The site on this target, a cyanobacterial anti-sigma factor antagonist, posed a problem of mixed chemistry. Its largely helical surface combined small residues and exposed hydrocarbon with hydroxyl groups and positive charges. A binder had to cover the greasy parts closely without stranding polar groups away from water or a partner.

Target sequence: MNPEVRVMQPSGRLDVTNVNQFRREVADIAAFSPKFLLIDLKDITFMDSSGLGALVAALKTVRSSGGDLALCSPTDQVQMLFDLTSMGTIFKVYANVKEFTARTGVNVKI

Starting design, a 76-residue minibinder: SPEEDEILRAIEEIAREVRRSAGGSISDRLIDRIVRRMTRLWARLRELIENGEPSRRLLALYERLIEIERRFERQL

Structure prediction before any mutation:
Amino acid sequence: MNPEVRVMQPSGRLDVTNVNQFRREVADIAAFSPKFLLIDLKDITFMDSSGLGALVAALKTVRSSGGDLALCSPTDQVQMLFDLTSMGTIFKVYANVKEFTARTGVNVKI
Amino acid sequence: SPEEDEILRAIEEIAREVRRSAGGSISDRLIDRIVRRMTRLWARLRELIENGEPSRRLLALYERLIEIERRFERQL
Repeated sequence: MNPEVRVMQPSGRLDVTNVNQFRREVADIAAFSPKFLLIDLKDITFMDSSGLGALVAALKTVRSSGGDLALCSPTDQVQMLFDLTSMGTIFKVYANVKEFTARTGVNVKI
Repeated sequence: SPEEDEILRAIEEIAREVRRSAGGSISDRLIDRIVRRMTRLWARLRELIENGEPSRRLLALYERLIEIERRFERQL
């Protein structure tokens, strides 16, 4: 009942081996011009600079469609990469989906 | 130091690429290159700062990279 938020839940590794599929999924979602793309990172166990680049490109793509990108539930490894690179300032990062909903006022269909 | 000179050159190369992409749609290929180079530089700078008493120049390089990152963010 609230189509303005789309959710991606990638799993495993976000690195050079799968960033092209990730980009394609983002492009498909952005074609609907959502108010938010929420990427739930709870199942990402490893991310490197290729994965980080894909997230930055996703931010650009969603903003180009008129929406915004939000991330939630980074694992310890992902959070360490964000802290190391200071890229946390580029992204809106939430602890989990519930925090995203509470802070933005936009409901996420589970 | 020679290491600080190398870091300065790498930072300024990124600054030029960010400046060159201003006013247009930044490509995914350029985003990937900038993010990879920034990731490498952040790792080097944080290691140097944590391993001792950072020089004034090293701290200035750190601040310069923050400035360039903000410029990059504004193009997204």

Every structure and outcome here was computed, by comparing predicted interfaces, and none was measured. At the start, the binder's second helix ran from the target's R23 and K60, across V56, to L84 and T85, while its third helix lay beside the target's S86 and I90. All replacements were made in the binder, each on the running best.

## Mutant 1: position 32

The predicted affinity of the D32→P variant came out far behind the starting design. The aspartate, in the second helix, had formed a salt bridge with target R23, and with proline no reliable binding pose emerged. Proline has neither a charge nor a backbone NH, so it probably disturbed the helix as well as removing the ion pair.

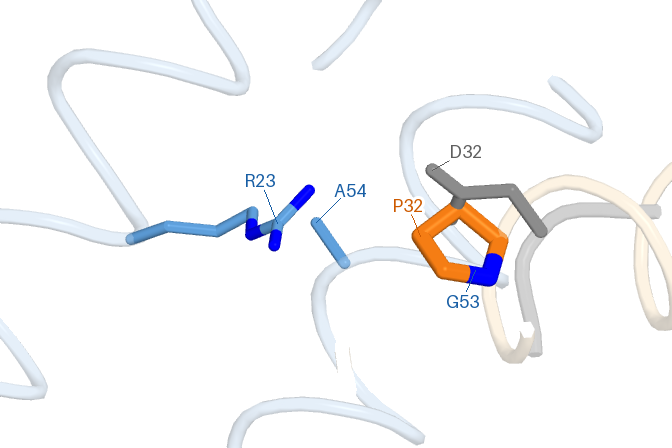
D32→P near target R23, G53 and A54, with the old side chain gray, the new one orange and target residues blue. Throughout, dashed lines are the polar contacts of just the one model drawn; the text follows the consensus of the predictions, so the two can differ.

## Mutant 2: positions 42 and 43

W42→F with A43→L rendered the binder more potent in the prediction. In the second helix, phenylalanine stayed against target T85 and S86, giving up tryptophan's contact with L84 and its hydrogen bond to the T85 backbone. Leucine, like the alanine before it, rested on target L84. Its larger hydrocarbon surface may have compensated for the smaller ring, though neither replacement was tried alone. Both were carried forward.

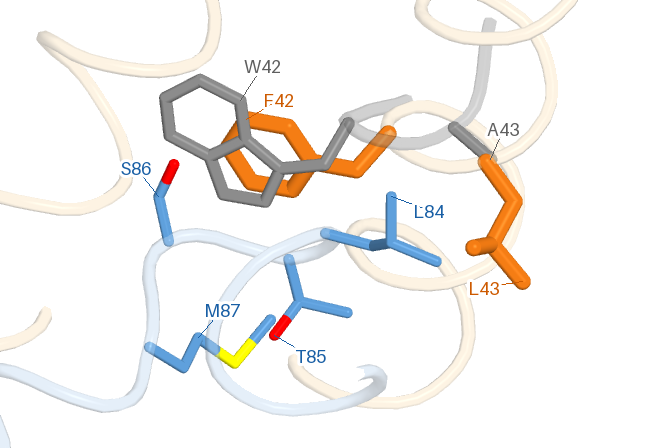
W42→F and A43→L beside target L84, T85, S86 and M87.

## Mutant 3: positions 28 and 69

Following D28→N and E69→R, computed affinity decreased relative to the running best. Asparagine in the second helix lost aspartate's salt bridges to target R23 and K60 and settled on A57. In the third helix, arginine kept glutamate's contact with target M87 and added hydrogen bonds to T89 and the S86 backbone. Those bonds may not have repaid the cost of drawing a charged group out of water.

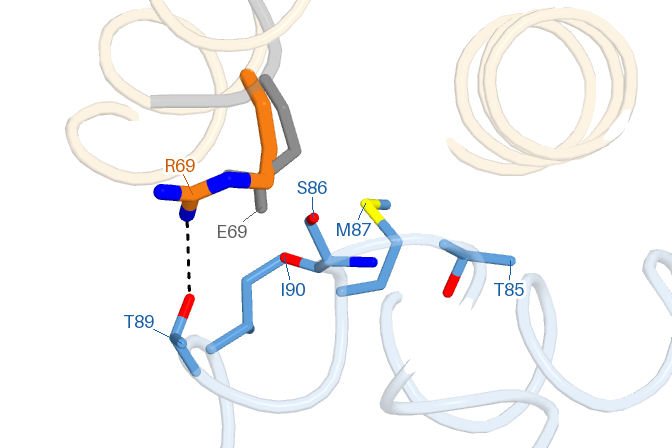
E69→R among target T85, S86, M87, T89 and I90.

## Mutant 4: positions 42 and 72

Predicted binding by the F42→H, F72→M variant trailed the running best by a wide margin. Histidine stayed on target T85 and hydrogen-bonded to the L84 backbone, but lost phenylalanine's contact with S86. In the third helix, methionine left target V56, where F72 had rested, and only grazed M87. The salt bridge from binder D28 to target R23 also disappeared. Removing two hydrophobic rings at once plausibly loosened the fit.

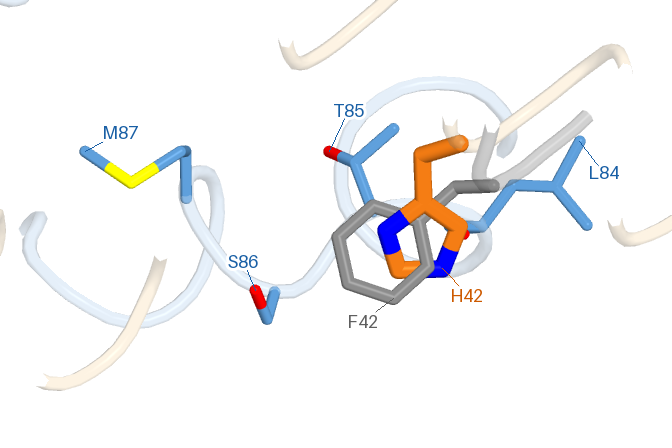
F42→H beside target L84, T85, S86 and M87.

## Mutant 5: positions 42 and 62

The sequence containing F42→M and Y62→F was predicted to bind much more loosely. Methionine retained target T85 but not S86. The third-helix tyrosine had brushed that same serine, whereas phenylalanine, lacking the hydroxyl, made no lasting contact. Both replacements thus withdrew from target S86, a possible cause of the decline, and binder D28 again lost its pairing with target R23.

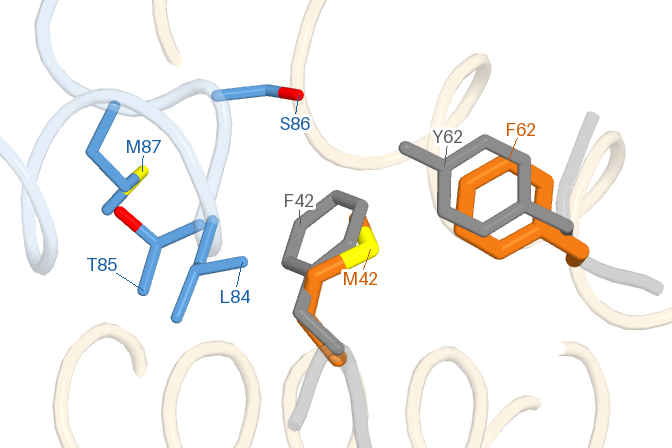
F42→M and Y62→F near target L84, T85, S86 and M87.

## Mutant 6: positions 28 and 69

Set against the running best, the modelled affinity of the D28→N, E69→L variant came out ahead. Asparagine again gave up the salt bridges, this time only skimming target A57 and T61. Leucine lay against both S86 and M87 of the target, where glutamate had touched M87. This sequence differed from mutant 3 only at position 69, so leucine was favored over arginine there, probably because an uncharged side chain was easier to bury beside methionine. Both replacements were kept.

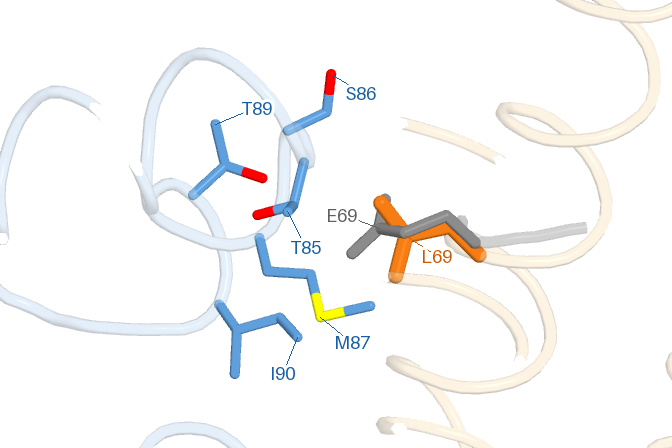
E69→L among target T85, S86, M87, T89 and I90.

## Mutant 7: positions 32 and 42

D32→E with F42→H left the binder neither more nor less potent in the prediction. Glutamate preserved the salt bridge to target R23, and its longer chain also lay over G53, A54 and A57. Histidine held target T85 and hydrogen-bonded to its backbone, but lost phenylalanine's contacts with S86 and M87. A gain at one position may have cancelled a loss at the other. Neither was kept.

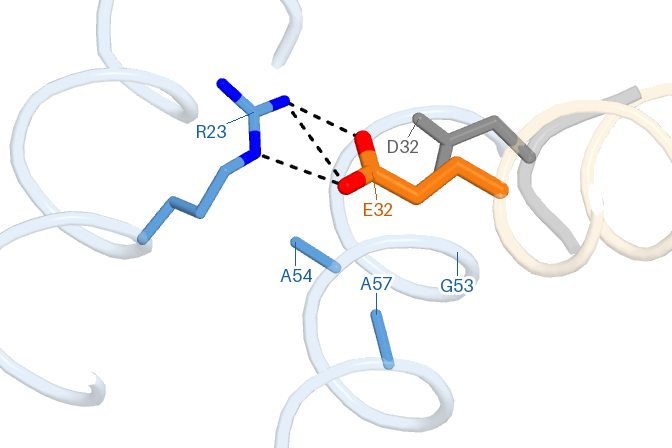
D32→E beside target R23, G53, A54 and A57.

## Mutant 8: position 40

Following R40→N, expected affinity increased over the running best. Neither residue at this second-helix position touched the target consistently. Elsewhere, binder L69 reached target I90, and binder E73 gained a salt bridge and a backbone hydrogen bond with target R63, while binder V35 and M38 left target M87. The benefit appeared indirect, and local contacts did not explain it. N40 was carried forward.

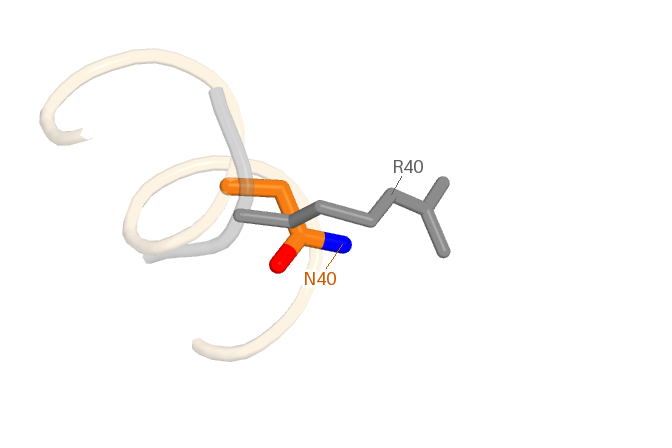
R40→N, with no target residue close enough to be drawn.

## Mutant 9: positions 25 and 31

Modelled binding by the S25→Q, I31→V variant fell short of the running best. The loop serine had lightly touched target K60, and glutamine found no stable partner. In the second helix, valine kept isoleucine's contacts with target V56, A57 and K60 but no longer reached G53. Glycine leaves a hollow for a partner to fill, so the shorter side chain may have left a gap, although its effect was not isolated.

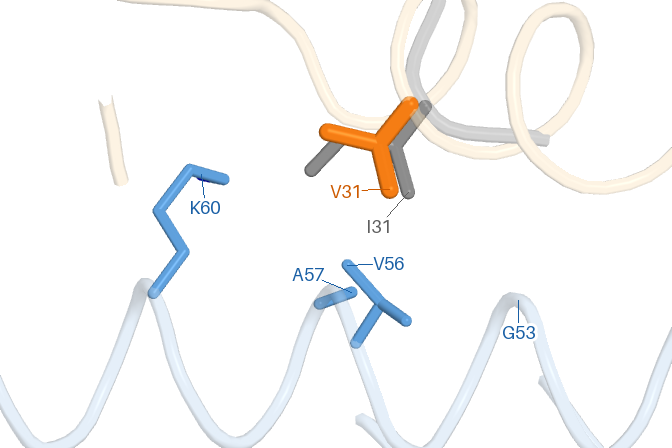
I31→V against target G53, V56, A57 and K60.

## Mutant 10: positions 66 and 72

The sequence containing I66→F and F72→K was expected to bind far more loosely. In the third helix, I66 had just reached target S86 and F72 had covered V56, but the mutant could not be placed on the target with confidence. Lysine would have brought a charge to a hydrophobic patch, and the added ring might have crowded its neighbors. Either could have been responsible.

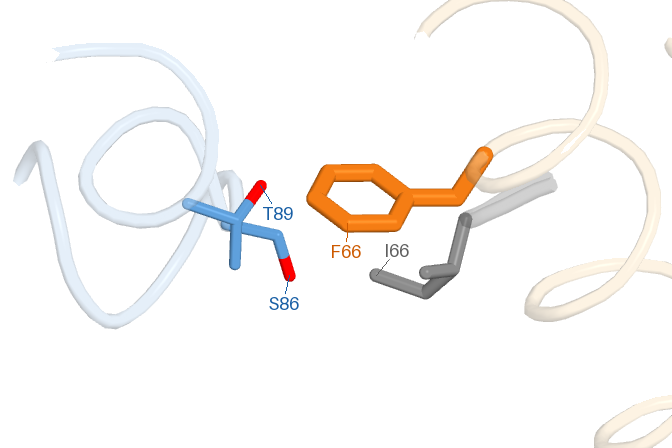
I66→F near target S86 and T89, with the variant laid onto the earlier design's pose.

## Mutant 11: positions 42 and 76

The computed affinity of the F42→L, L76→F variant came out well behind the running best. Leucine at 42 held target T85 but lost S86. At the binder's C-terminus, phenylalanine kept the contacts with target V56 and K60, adding L59 and a backbone hydrogen bond with R63. However, binder R46, Y62 and E73 lost their hydrogen bonds to target D83, S86 and R63, respectively. The local gain seemed to come at the expense of the wider fit.

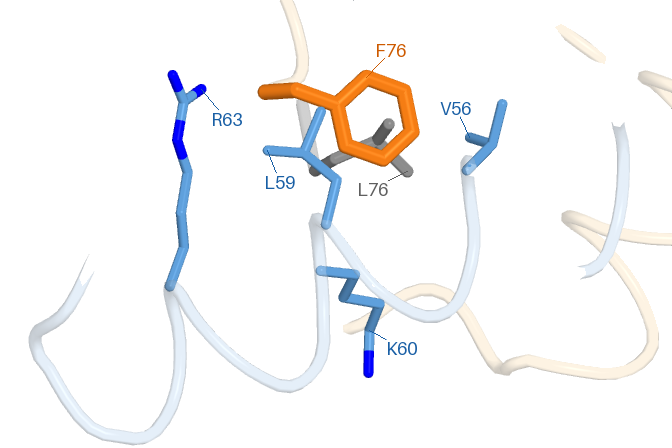
L76→F beside target V56, L59, K60 and R63.

## Mutant 12: positions 39 and 73

T39→S with E73→I made the binder about equally potent in the prediction. In the second helix, threonine's packing against target S49 and T85 gave way to glancing contacts. In the third, isoleucine kept target I90 and the backbone hydrogen bond with R63 but could not form glutamate's salt bridge. That ion pair therefore looked dispensable, perhaps because water competed for it. The running best stood.

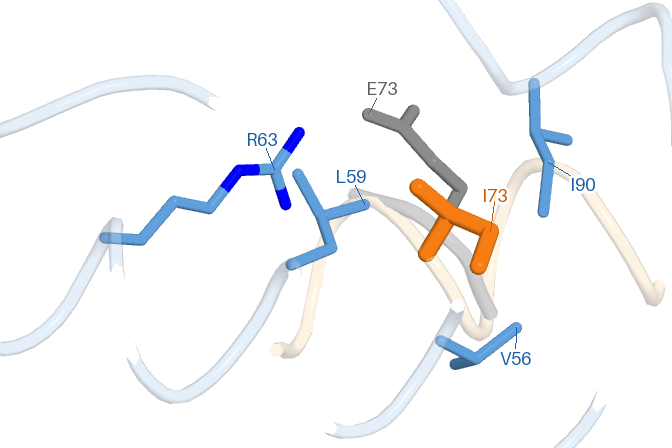
E73→I near target V56, L59, R63 and I90.

## Mutant 13: position 50

Following E50→R, predicted affinity was roughly maintained. This second-helix position had no persistent target contact with either charge, which probably explained the tolerance. Contacts shifted elsewhere, with binder N28 gaining a hydrogen bond to target T61 and binder Y62 losing one to target S86, to little net effect. E50 was retained.

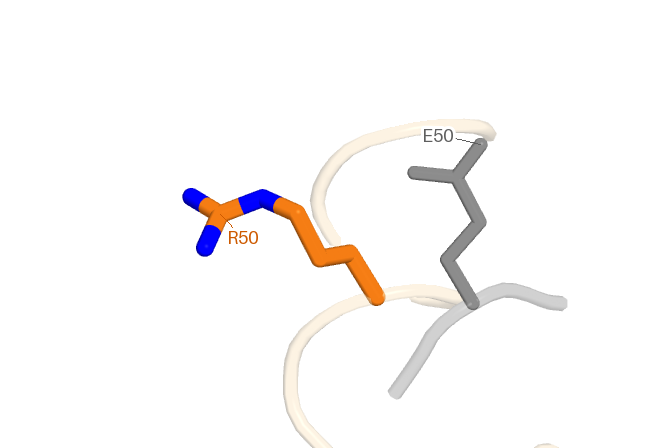
E50→R, with no target residue near enough to be shown.

## Mutant 14: positions 32 and 39

Predicted binding by the D32→E, T39→A variant surpassed that of the running best. As in mutant 7, glutamate kept the salt bridge to target R23 while covering G53, A54 and A57. Alanine still sat against target S49 and T85. Binder N28 gained a hydrogen bond to target T61, while binder E73 lost its links to target R63. The longer acid and smaller residue may together have seated the second helix more closely, but their shares were not separated. Both were carried forward.

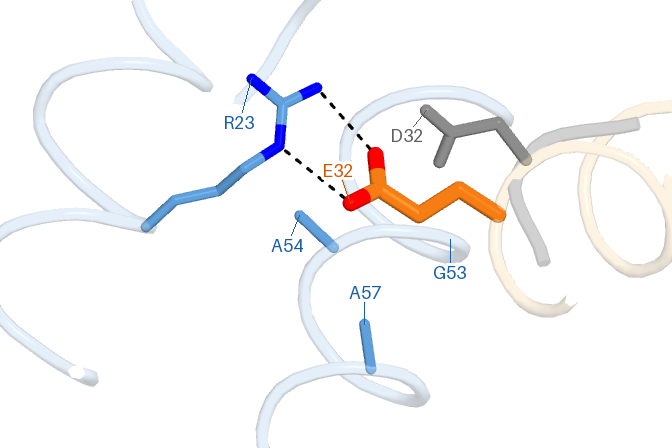
D32→E alongside target R23, G53, A54 and A57.

## Mutant 15: positions 38 and 42

The sequence containing M38→W and F42→Y bound much more loosely in the prediction. Tryptophan touched target M87, as methionine had. Tyrosine lay on target L84 and T85 and hydrogen-bonded to S86, but lost M87. Between them, binder A39 came away from target S49 and T85, suggesting that the added bulk propped the second helix off the surface.

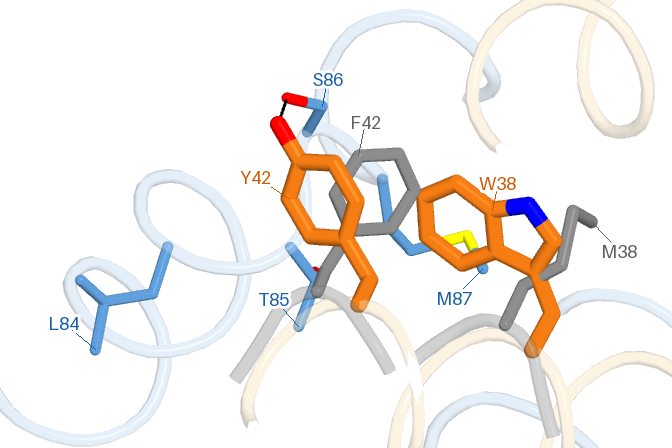
F42→Y and M38→W near target L84, T85, S86 and M87.

## Mutant 16: positions 73 and 75

The expected affinity of the E73→A, Q75→L variant came out about even with the running best. Alanine lost glutamate's hydrogen bond to target T89 and only brushed I90, but binder L69 and F72 picked up contact with I90, possibly compensating. At the end of the third helix, leucine preserved the hydrogen bond to target K60, which used the backbone and so did not need glutamine. Neither replacement was adopted.

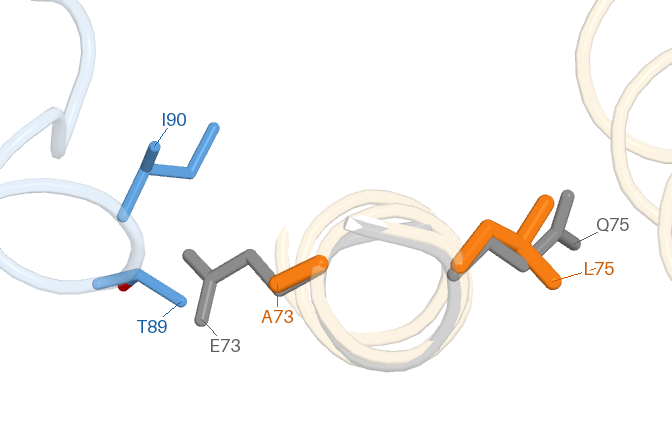
E73→A and Q75→L near target T89 and I90.

## Mutant 17: positions 28 and 36

N28→Y with R36→H rendered the binder less potent in the prediction. Tyrosine kept target A57 and reached R23 and K60, but lost asparagine's hydrogen bond to T61. Histidine, further along the second helix, kept arginine's contact with target S49 and added a hydrogen bond. Meanwhile binder E32 lost target A54 and A57, perhaps displaced by the tyrosine ring. The pair was dropped.

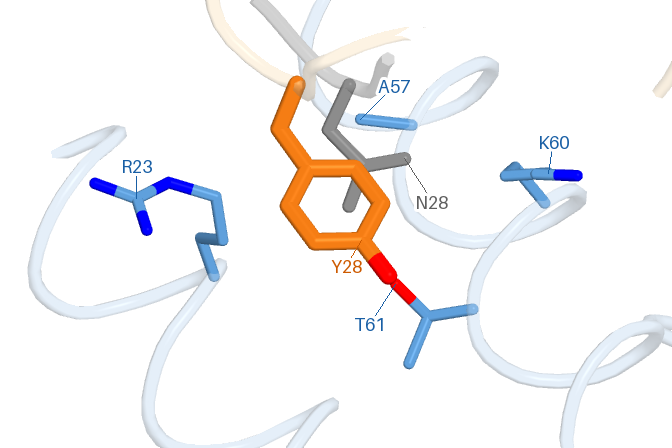
N28→Y beside target R23, A57, K60 and T61.

## What the predictions favored

The best design overall was mutant 14, carrying D28→N, D32→E, T39→A, R40→N, W42→F, A43→L and E69→L. It was predicted to bind far better than the start, with a confidently modelled interface.

Final design: SPEEDEILRAIEEIAREVRRSAGGSISNRLIERIVRRMANLFLRLRELIENGEPSRRLLALYERLIEILRRFERQL

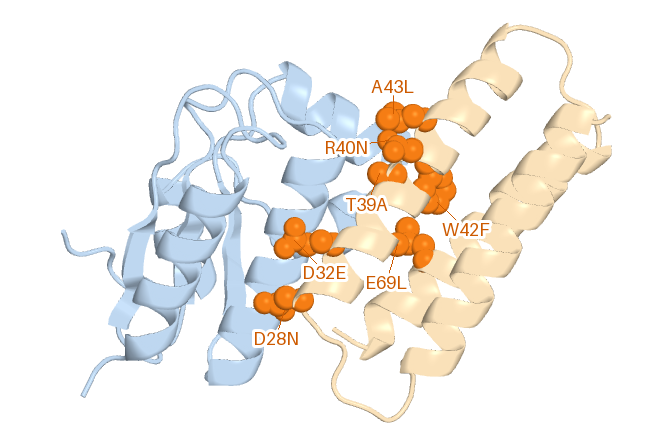
The whole final complex, with the target pale blue, the binder pale orange and side chains that differ from the start as orange spheres.

The predictions favored a closely fitted hydrophobic center. Binder I31, V35, F72 and L76 surrounded target V56, while binder M38, F42, L43 and L69 covered the target's stretch from L84 to M87. Alanine at binder position 39 was enough for target S49 and T85. No mutant that replaced F42 improved on the running best, and both that replaced F72 fell far behind, though all carried a second replacement.

Around that center, the favored design used polar side chains of suitable reach. Binder E32 paired with target R23 while covering G53, A54 and A57. Binder N28, N40, R46 and Y62 hydrogen-bonded to target T61, S49, the D83 backbone and S86, respectively. Binder positions 50, 73 and 75 tolerated the replacements tried.

The predictions argued against proline at binder position 32 and arginine in place of leucine at 69. Less directly, they disfavored shortening I31, putting a charge at 72, or enlarging 38 and 42 together. Added hydrogen bonds did not by themselves secure better predicted binding, and mutants that kept the hydrophobic center covered generally fared best.